Designing a nanobody against Ync

The surface of Ync that this nanobody covers is a largely nonpolar patch, formed by helices near the start of the chain together with a neighboring strand and loop. The target protein comes from Pseudomonadota. Every structure and outcome described here is a computed prediction, with nothing measured in a laboratory.

Target sequence: MAFADVYKKQVALLLRVLPFVTDEECFALKGGTAINLFVRDMPRLSVDIDLTYVPVAPRAESLADIDAAMKRIVGKIEEKIPGAQVHETQKEGAIVKLVVRSQNVQIKIEVTPVLRGCVGVLAAC

Starting nanobody: QVQLVESGGGLVQAGGSLRLSCAASGRLLEFFIFGWFRQAPGKEREFVAAISWSSGSTYYADSVKGRFTISRDNAKNTVYLQMNSLKPEDTAVYYCAAILDLGGGVTSPELYFYWGQGTQVTVSS

Predicted complex (target, then binder):
Amino acid sequence: MAFADVYKKQVALLLRVLPFVTDEECFALKGGTAINLFVRDMPRLSVDIDLTYVPVAPRAESLADIDAAMKRIVGKIEEKIPGAQVHETQKEGAIVKLVVRSQNVQIKIEVTPVLRGCVGVLAAC
Amino acid sequence: QVQLVESGGGLVQAGGSLRLSCAASGRLLEFFIFGWFRQAPGKEREFVAAISWSSGSTYYADSVKGRFTISRDNAKNTVYLQMNSLKPEDTAVYYCAAILDLGGGVTSPELYFYWGQGTQVTVSS
Repeated sequence: MAFADVYKKQVALLLRVLPFVTDEECFALKGGTAINLFVRDMPRLSVDIDLTYVPVAPRAESLADIDAAMKRIVGKIEEKIPGAQVHETQKEGAIVKLVVRSQNVQIKIEVTPVLRGCVGVLAAC
Repeated sequence: QVQLVESGGGLVQAGGSLRLSCAASGRLLEFFIFGWFRQAPGKEREFVAAISWSSGSTYYADSVKGRFTISRDNAKNTVYLQMNSLKPEDTAVYYCAAILDLGGGVTSPELYFYWGQGTQVTVSS
């Protein structure tokens, strides 16, 4: 499969998944543009989406919110993207990483479980 | 489902100026780099300029540096190409296109996922 064809499949998968991530208001992209394309061993490409949990809350509450948001994302992927495979990684009982695979391409979604302090004005979560 | 509509093309004398506009609509525009490409009769489509929606970082082909300026207005979802000191060699159909900001491929038209219909620019002697 030519590189351009694999790249277009990667973009198509990302465009289907990214709205589910951005609908979760408790997450923000690290640095605002933390979507990175990686070439893995052929035949796979991968995109990493690195997220921060925005609310300032106790660790246990933050992990519960992260787990709930990640489960909503998984549910939408399973509903809207037939044939996609989703692998979950947990830390302290909360889903903190998802790997979504389809047609030789993948998306890795990873959340930093704790954010200490915020500066500036926060939008309500 | 980004949609792109170019405008502002026309006939202009050498040494003149023209401003092209690309109206973008759709979701997730902030994750895209928006580019201008041009194609003269019998030639391949060539990169002209691009701008990252989120960062405002700009890219220019060597042949247009110092003469063309790319800019964007996020409130109007519009990308502009200001073309000054126009030459007959600039005569082409100009296309607006969008690529996901994944850290590469900005000058490679085969990697752009969304394309406008093009607008004709004719520079007479």

Residues are numbered sequentially along each chain, not by an antibody scheme. Mutations are always in the binder, and each candidate is made from and compared with the template, the best design so far.

The first candidate combines L100K, L111R and F113W in CDR3. In the template, L100 packs against target V11, L14 and L15, L111 against target F3, A4 and Y7, and F113 against target K8, V11 and L15. The combination is predicted to be strongly deleterious, and no reliable pose emerges. Placing positive charges on a greasy surface is a likely cause, although the bulkier tryptophan may contribute.

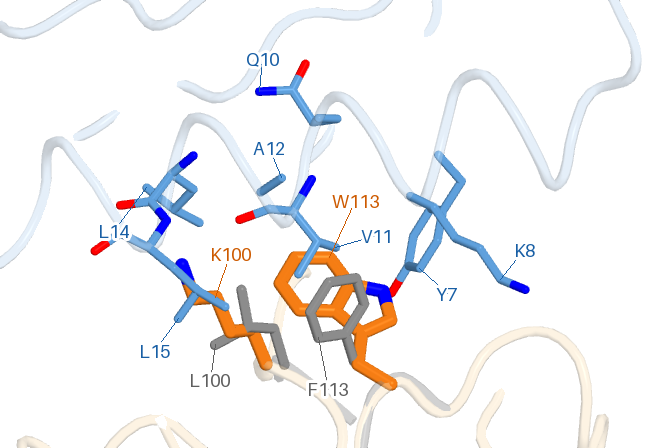
L100K and F113W, laid onto the template's pose near target V11, L14 and L15, with old side chains gray, new ones orange and target residues blue. Dashes in these pictures mark polar contacts in a single prediction; the description keeps to bonds found in a majority of the models.

The next candidate carries F31Y and F32L in CDR1, along with L100N. F31 lies against target L18, T22, L29 and I35, while F32 and L100 both touch target L15. A large loss of binding is predicted, again without a settled pose. Polar groups at 31 and 100 may be costly to bury, but the three effects cannot be separated.

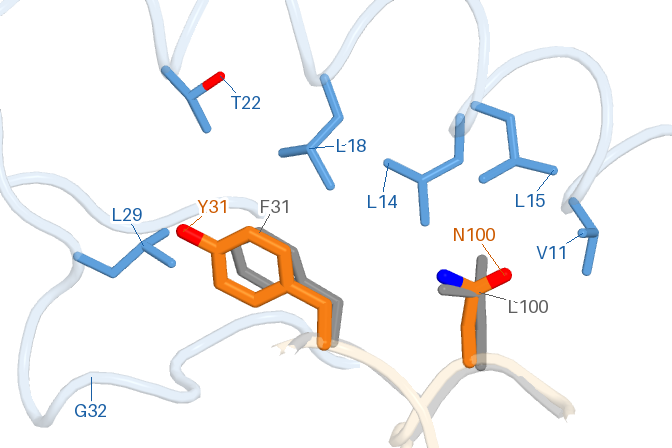
F31Y and L100N, laid onto the template's pose near target L14, L15, L18 and L29.

S108R changes a CDR3 serine that has no steady contact with the target. It is predicted to be neutral and is not kept. The arginine only grazes target F3, which suggests that this position lies outside the working interface.

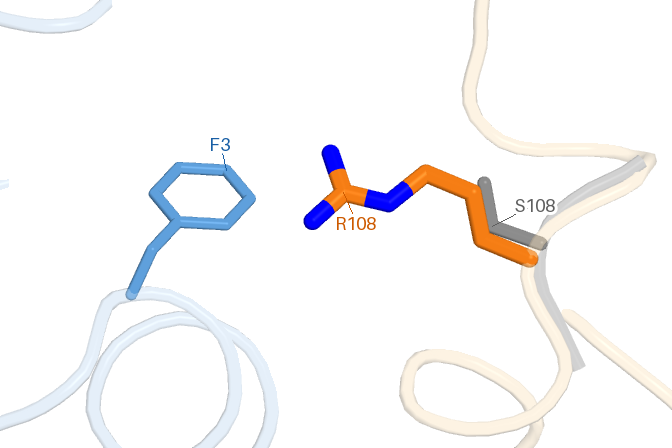
S108R beside target F3.

L111F replaces the leucine resting on target F3, A4 and Y7. Predicted binding is essentially unchanged, so the leucine stays. Phenylalanine touches the same residues, and the site appears to accept either nonpolar side chain without rewarding the larger one.

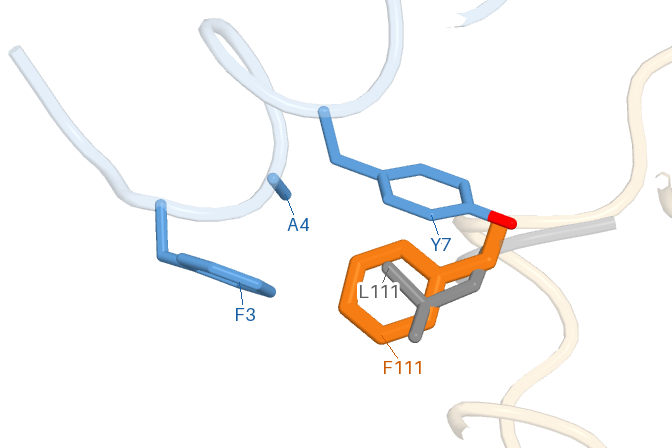
L111F with target F3, A4 and Y7.

Another candidate joins E30Q in CDR1 with D101N and L102S in CDR3. E30 has no lasting contact, D101 only brushes target I35, and L102 packs against target Y7, L14, I35 and L37. Together they are predicted to strengthen binding greatly, and this candidate becomes the template.

Q30 now lies against target T33 and makes a hydrogen bond to it involving the backbone. N101 packs on target A34 and forms a backbone-to-backbone hydrogen bond with target I35, while S102 retains contact with target L37. Nearby, binder L100 exchanges target L15 for L37, and binder L111 leaves target A4 but gains a backbone hydrogen bond to target Y7. Removing two negative charges and a bulky side chain may let the binder settle against the target loop, though this comparison cannot credit any single mutation.

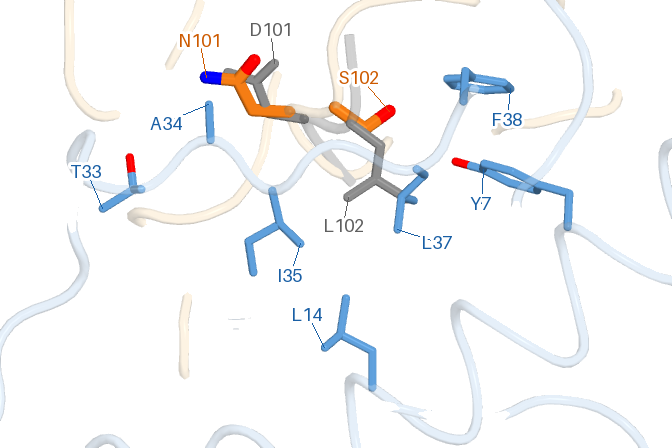
L102S and D101N with target Y7, L14, A34, I35 and L37.

L28N, F32Y and N101W are then made together. In CDR1, L28 now touches target P19 and F32 touches target L15, while N101 sits against target A34 and I35. The set is predicted to impair binding severely, leaving no dependable pose. Tryptophan may crowd the loop, or the more polar CDR1 residues may suit the helix poorly.

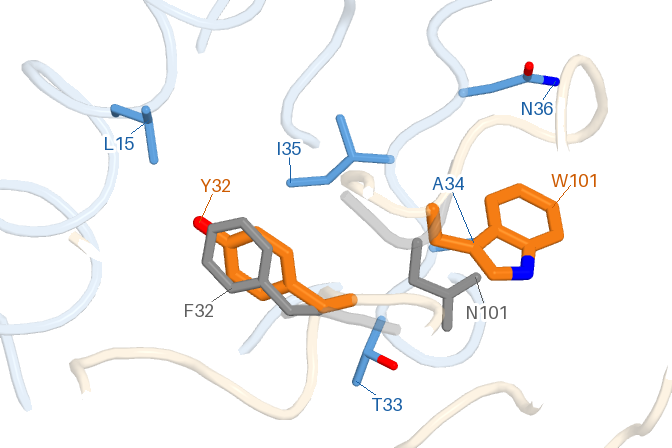
N101W and F32Y with target L15, A34 and I35.

L28I swaps the leucine on target P19 for its isomer. The result is a large predicted gain, and the candidate becomes the template. I28 reaches target L15 and L18 as well as P19, and binder L100 recovers its contact with target L15. Since size and polarity hardly change, shape is the likely explanation: isoleucine branches closer to the backbone and seems to fit this stretch of helix better.

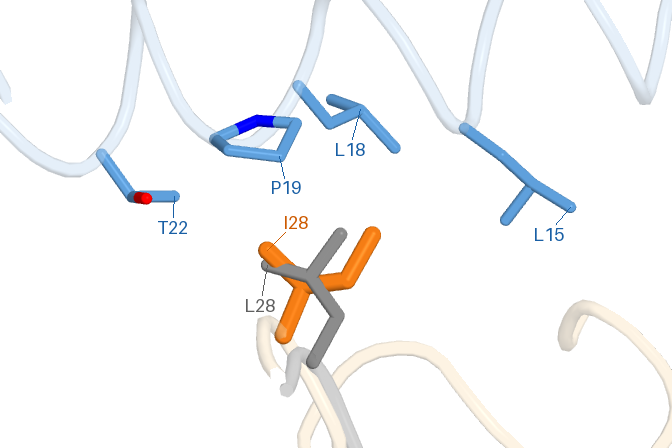
L28I with target L15, L18 and P19.

The following candidate combines I28L, N101D and F113L. I28 contacts target L15, L18 and P19, N101 contacts target A34 and I35, and F113 now covers target V11, A12 and L15. Binding is predicted to weaken sharply. L28 keeps only P19, D101 keeps the backbone bond but loses A34, and L113 holds only V11. Binder L100 and Y114 also lose target L15. Undoing L28I probably explains part of the decline, and the other mutations may add to it.

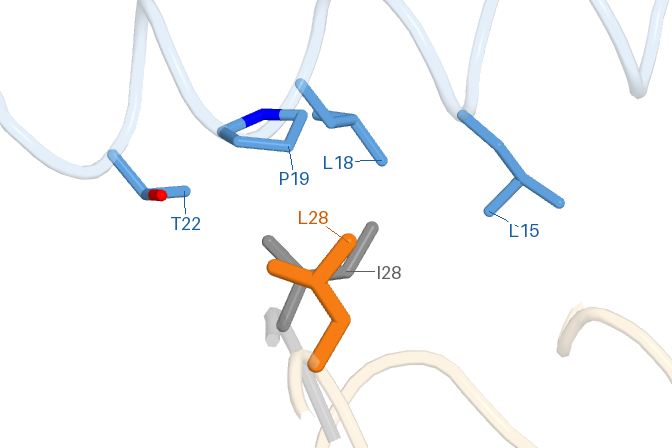
I28L with target L15, L18, P19 and T22.

I28T, N101G and F113W alter the same positions, where the template meets the target's L15–P19 stretch, its A34–I35 loop segment and its V11–L15 stretch, respectively. They are predicted to be highly deleterious, and no convincing pose is found. Threonine offers less nonpolar surface, glycine can loosen a loop, and tryptophan needs more room; any of these could matter.

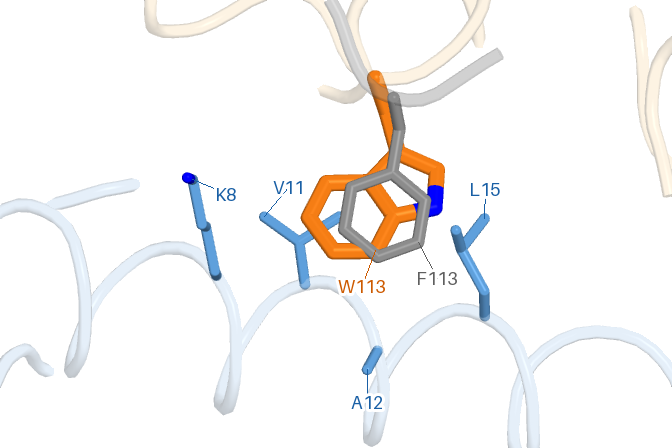
F113W with target K8, V11, A12 and L15.

R27Y replaces a CDR1 arginine that packs on target P19 and forms a salt bridge with target D23. It is predicted to diminish binding and is set aside. Tyrosine preserves the packing but cannot pair charges with the aspartate, so the salt bridge appears to be worth keeping.

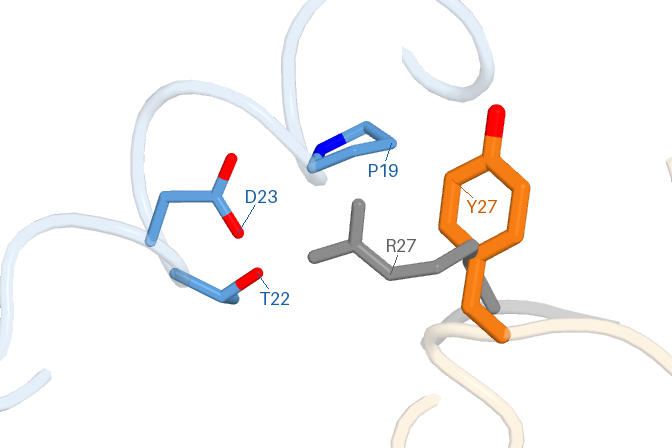
R27Y with target P19, T22 and D23.

N101V changes the asparagine that lies on target A34 and bonds through its backbone to target I35. The predicted loss is large. Valine makes no steady contact, and the effect spreads through the binder: I28 loses target L15, Q30 its hydrogen bond to target T33, and S102 target F38. Asparagine tolerates backbone conformations that valine disfavors, so it may help hold CDR3 in shape against the loop.

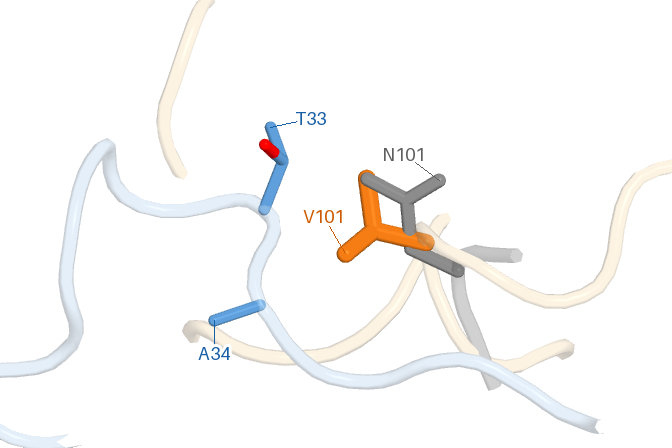
N101V near target T33 and A34.

S102L restores the original leucine in place of a serine that now touches target L37 and F38. This is predicted to weaken binding greatly. Leucine reaches target Y7, L14 and L37, but binder Q30 loses its hold on target T33 and binder N101 no longer packs on target A34. The larger side chain seems to prop the binder away from the loop, which supports a role for serine in the earlier triple mutation. Added hydrophobic contact at one position can cost better contacts elsewhere.

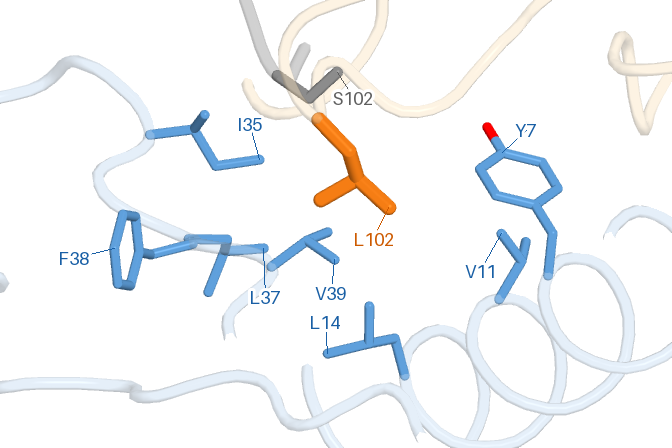
S102L with target Y7, L14, L37 and F38.

L100A, N101D and F113L are combined next. L100 spans target V11, L14, L15 and L37, N101 meets target A34 and I35, and F113 lies on target V11, A12 and L15. The candidate is predicted to impair binding heavily and has no well-defined pose. Smaller side chains at 100 and 113 probably leave the helix poorly covered, although the restored negative charge may share responsibility.

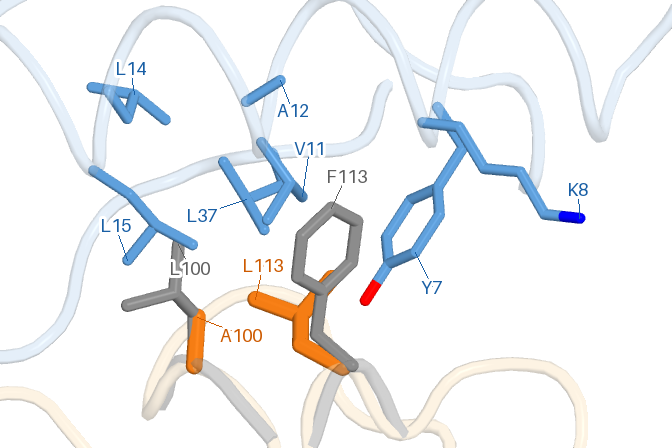
L100A and F113L, laid onto the template's pose near target V11, A12, L14 and L15.

S54D changes a CDR2 serine that hydrogen-bonds to target T33. It is predicted to be deleterious. Aspartate keeps the bond and also packs on T33, while binder S102 loses target F38. These contacts do not clearly explain the result, though partly burying a charge may carry a cost.

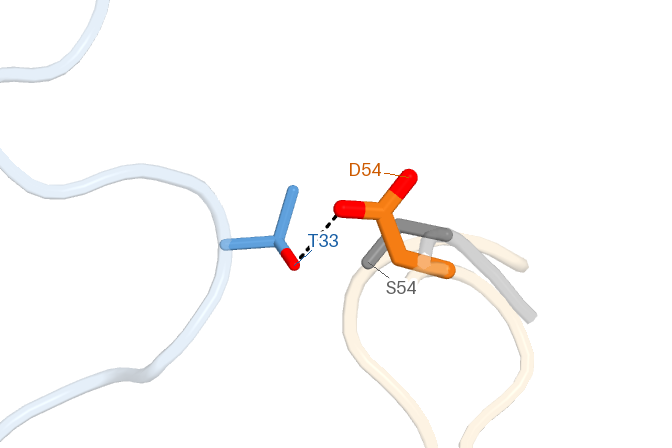
S54D beside target T33.

L111D replaces the leucine that packs on target F3 and Y7 and has a backbone hydrogen bond to Y7. A large loss is predicted, with no trustworthy pose. A carboxylate is presumably a poor partner for these aromatic rings, consistent with the tolerance for phenylalanine and the poor showing of the candidate containing L111R.

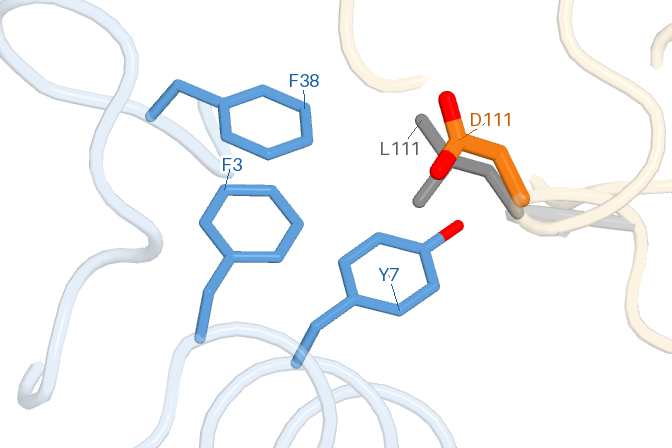
L111D, laid onto the template's pose near target F3, Y7 and F38.

The best design overall is the template carrying L28I, E30Q, D101N and L102S. It is predicted to bind far better than the starting nanobody, with a confidently modelled interface.

Final nanobody: QVQLVESGGGLVQAGGSLRLSCAASGRILQFFIFGWFRQAPGKEREFVAAISWSSGSTYYADSVKGRFTISRDNAKNTVYLQMNSLKPEDTAVYYCAAILNSGGGVTSPELYFYWGQGTQVTVSS

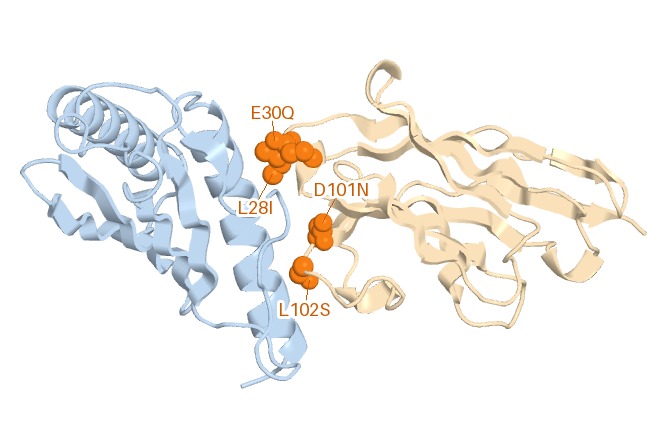
The whole final complex, with the target pale blue, the binder pale orange and side chains that differ from the start as orange spheres.

For the helical face of Ync, the predictions favor well-fitted nonpolar side chains: isoleucine at binder position 28 against target L15, L18 and P19, and leucine or phenylalanine at 111 against target F3 and Y7. Binder F31, F32, L100, F113 and Y114 complete this cover, although none is mutated alone. At the edge, arginine at 27 is favored opposite target D23.

Along the target loop from T33 to F38, the predictions favor uncharged polar residues: serine at binder positions 54 and 102, asparagine at 101 and, with less direct evidence, glutamine at 30. They argue against aspartate at 54 or 111, valine at 101, leucine at 102 and giving up the salt bridge at 27.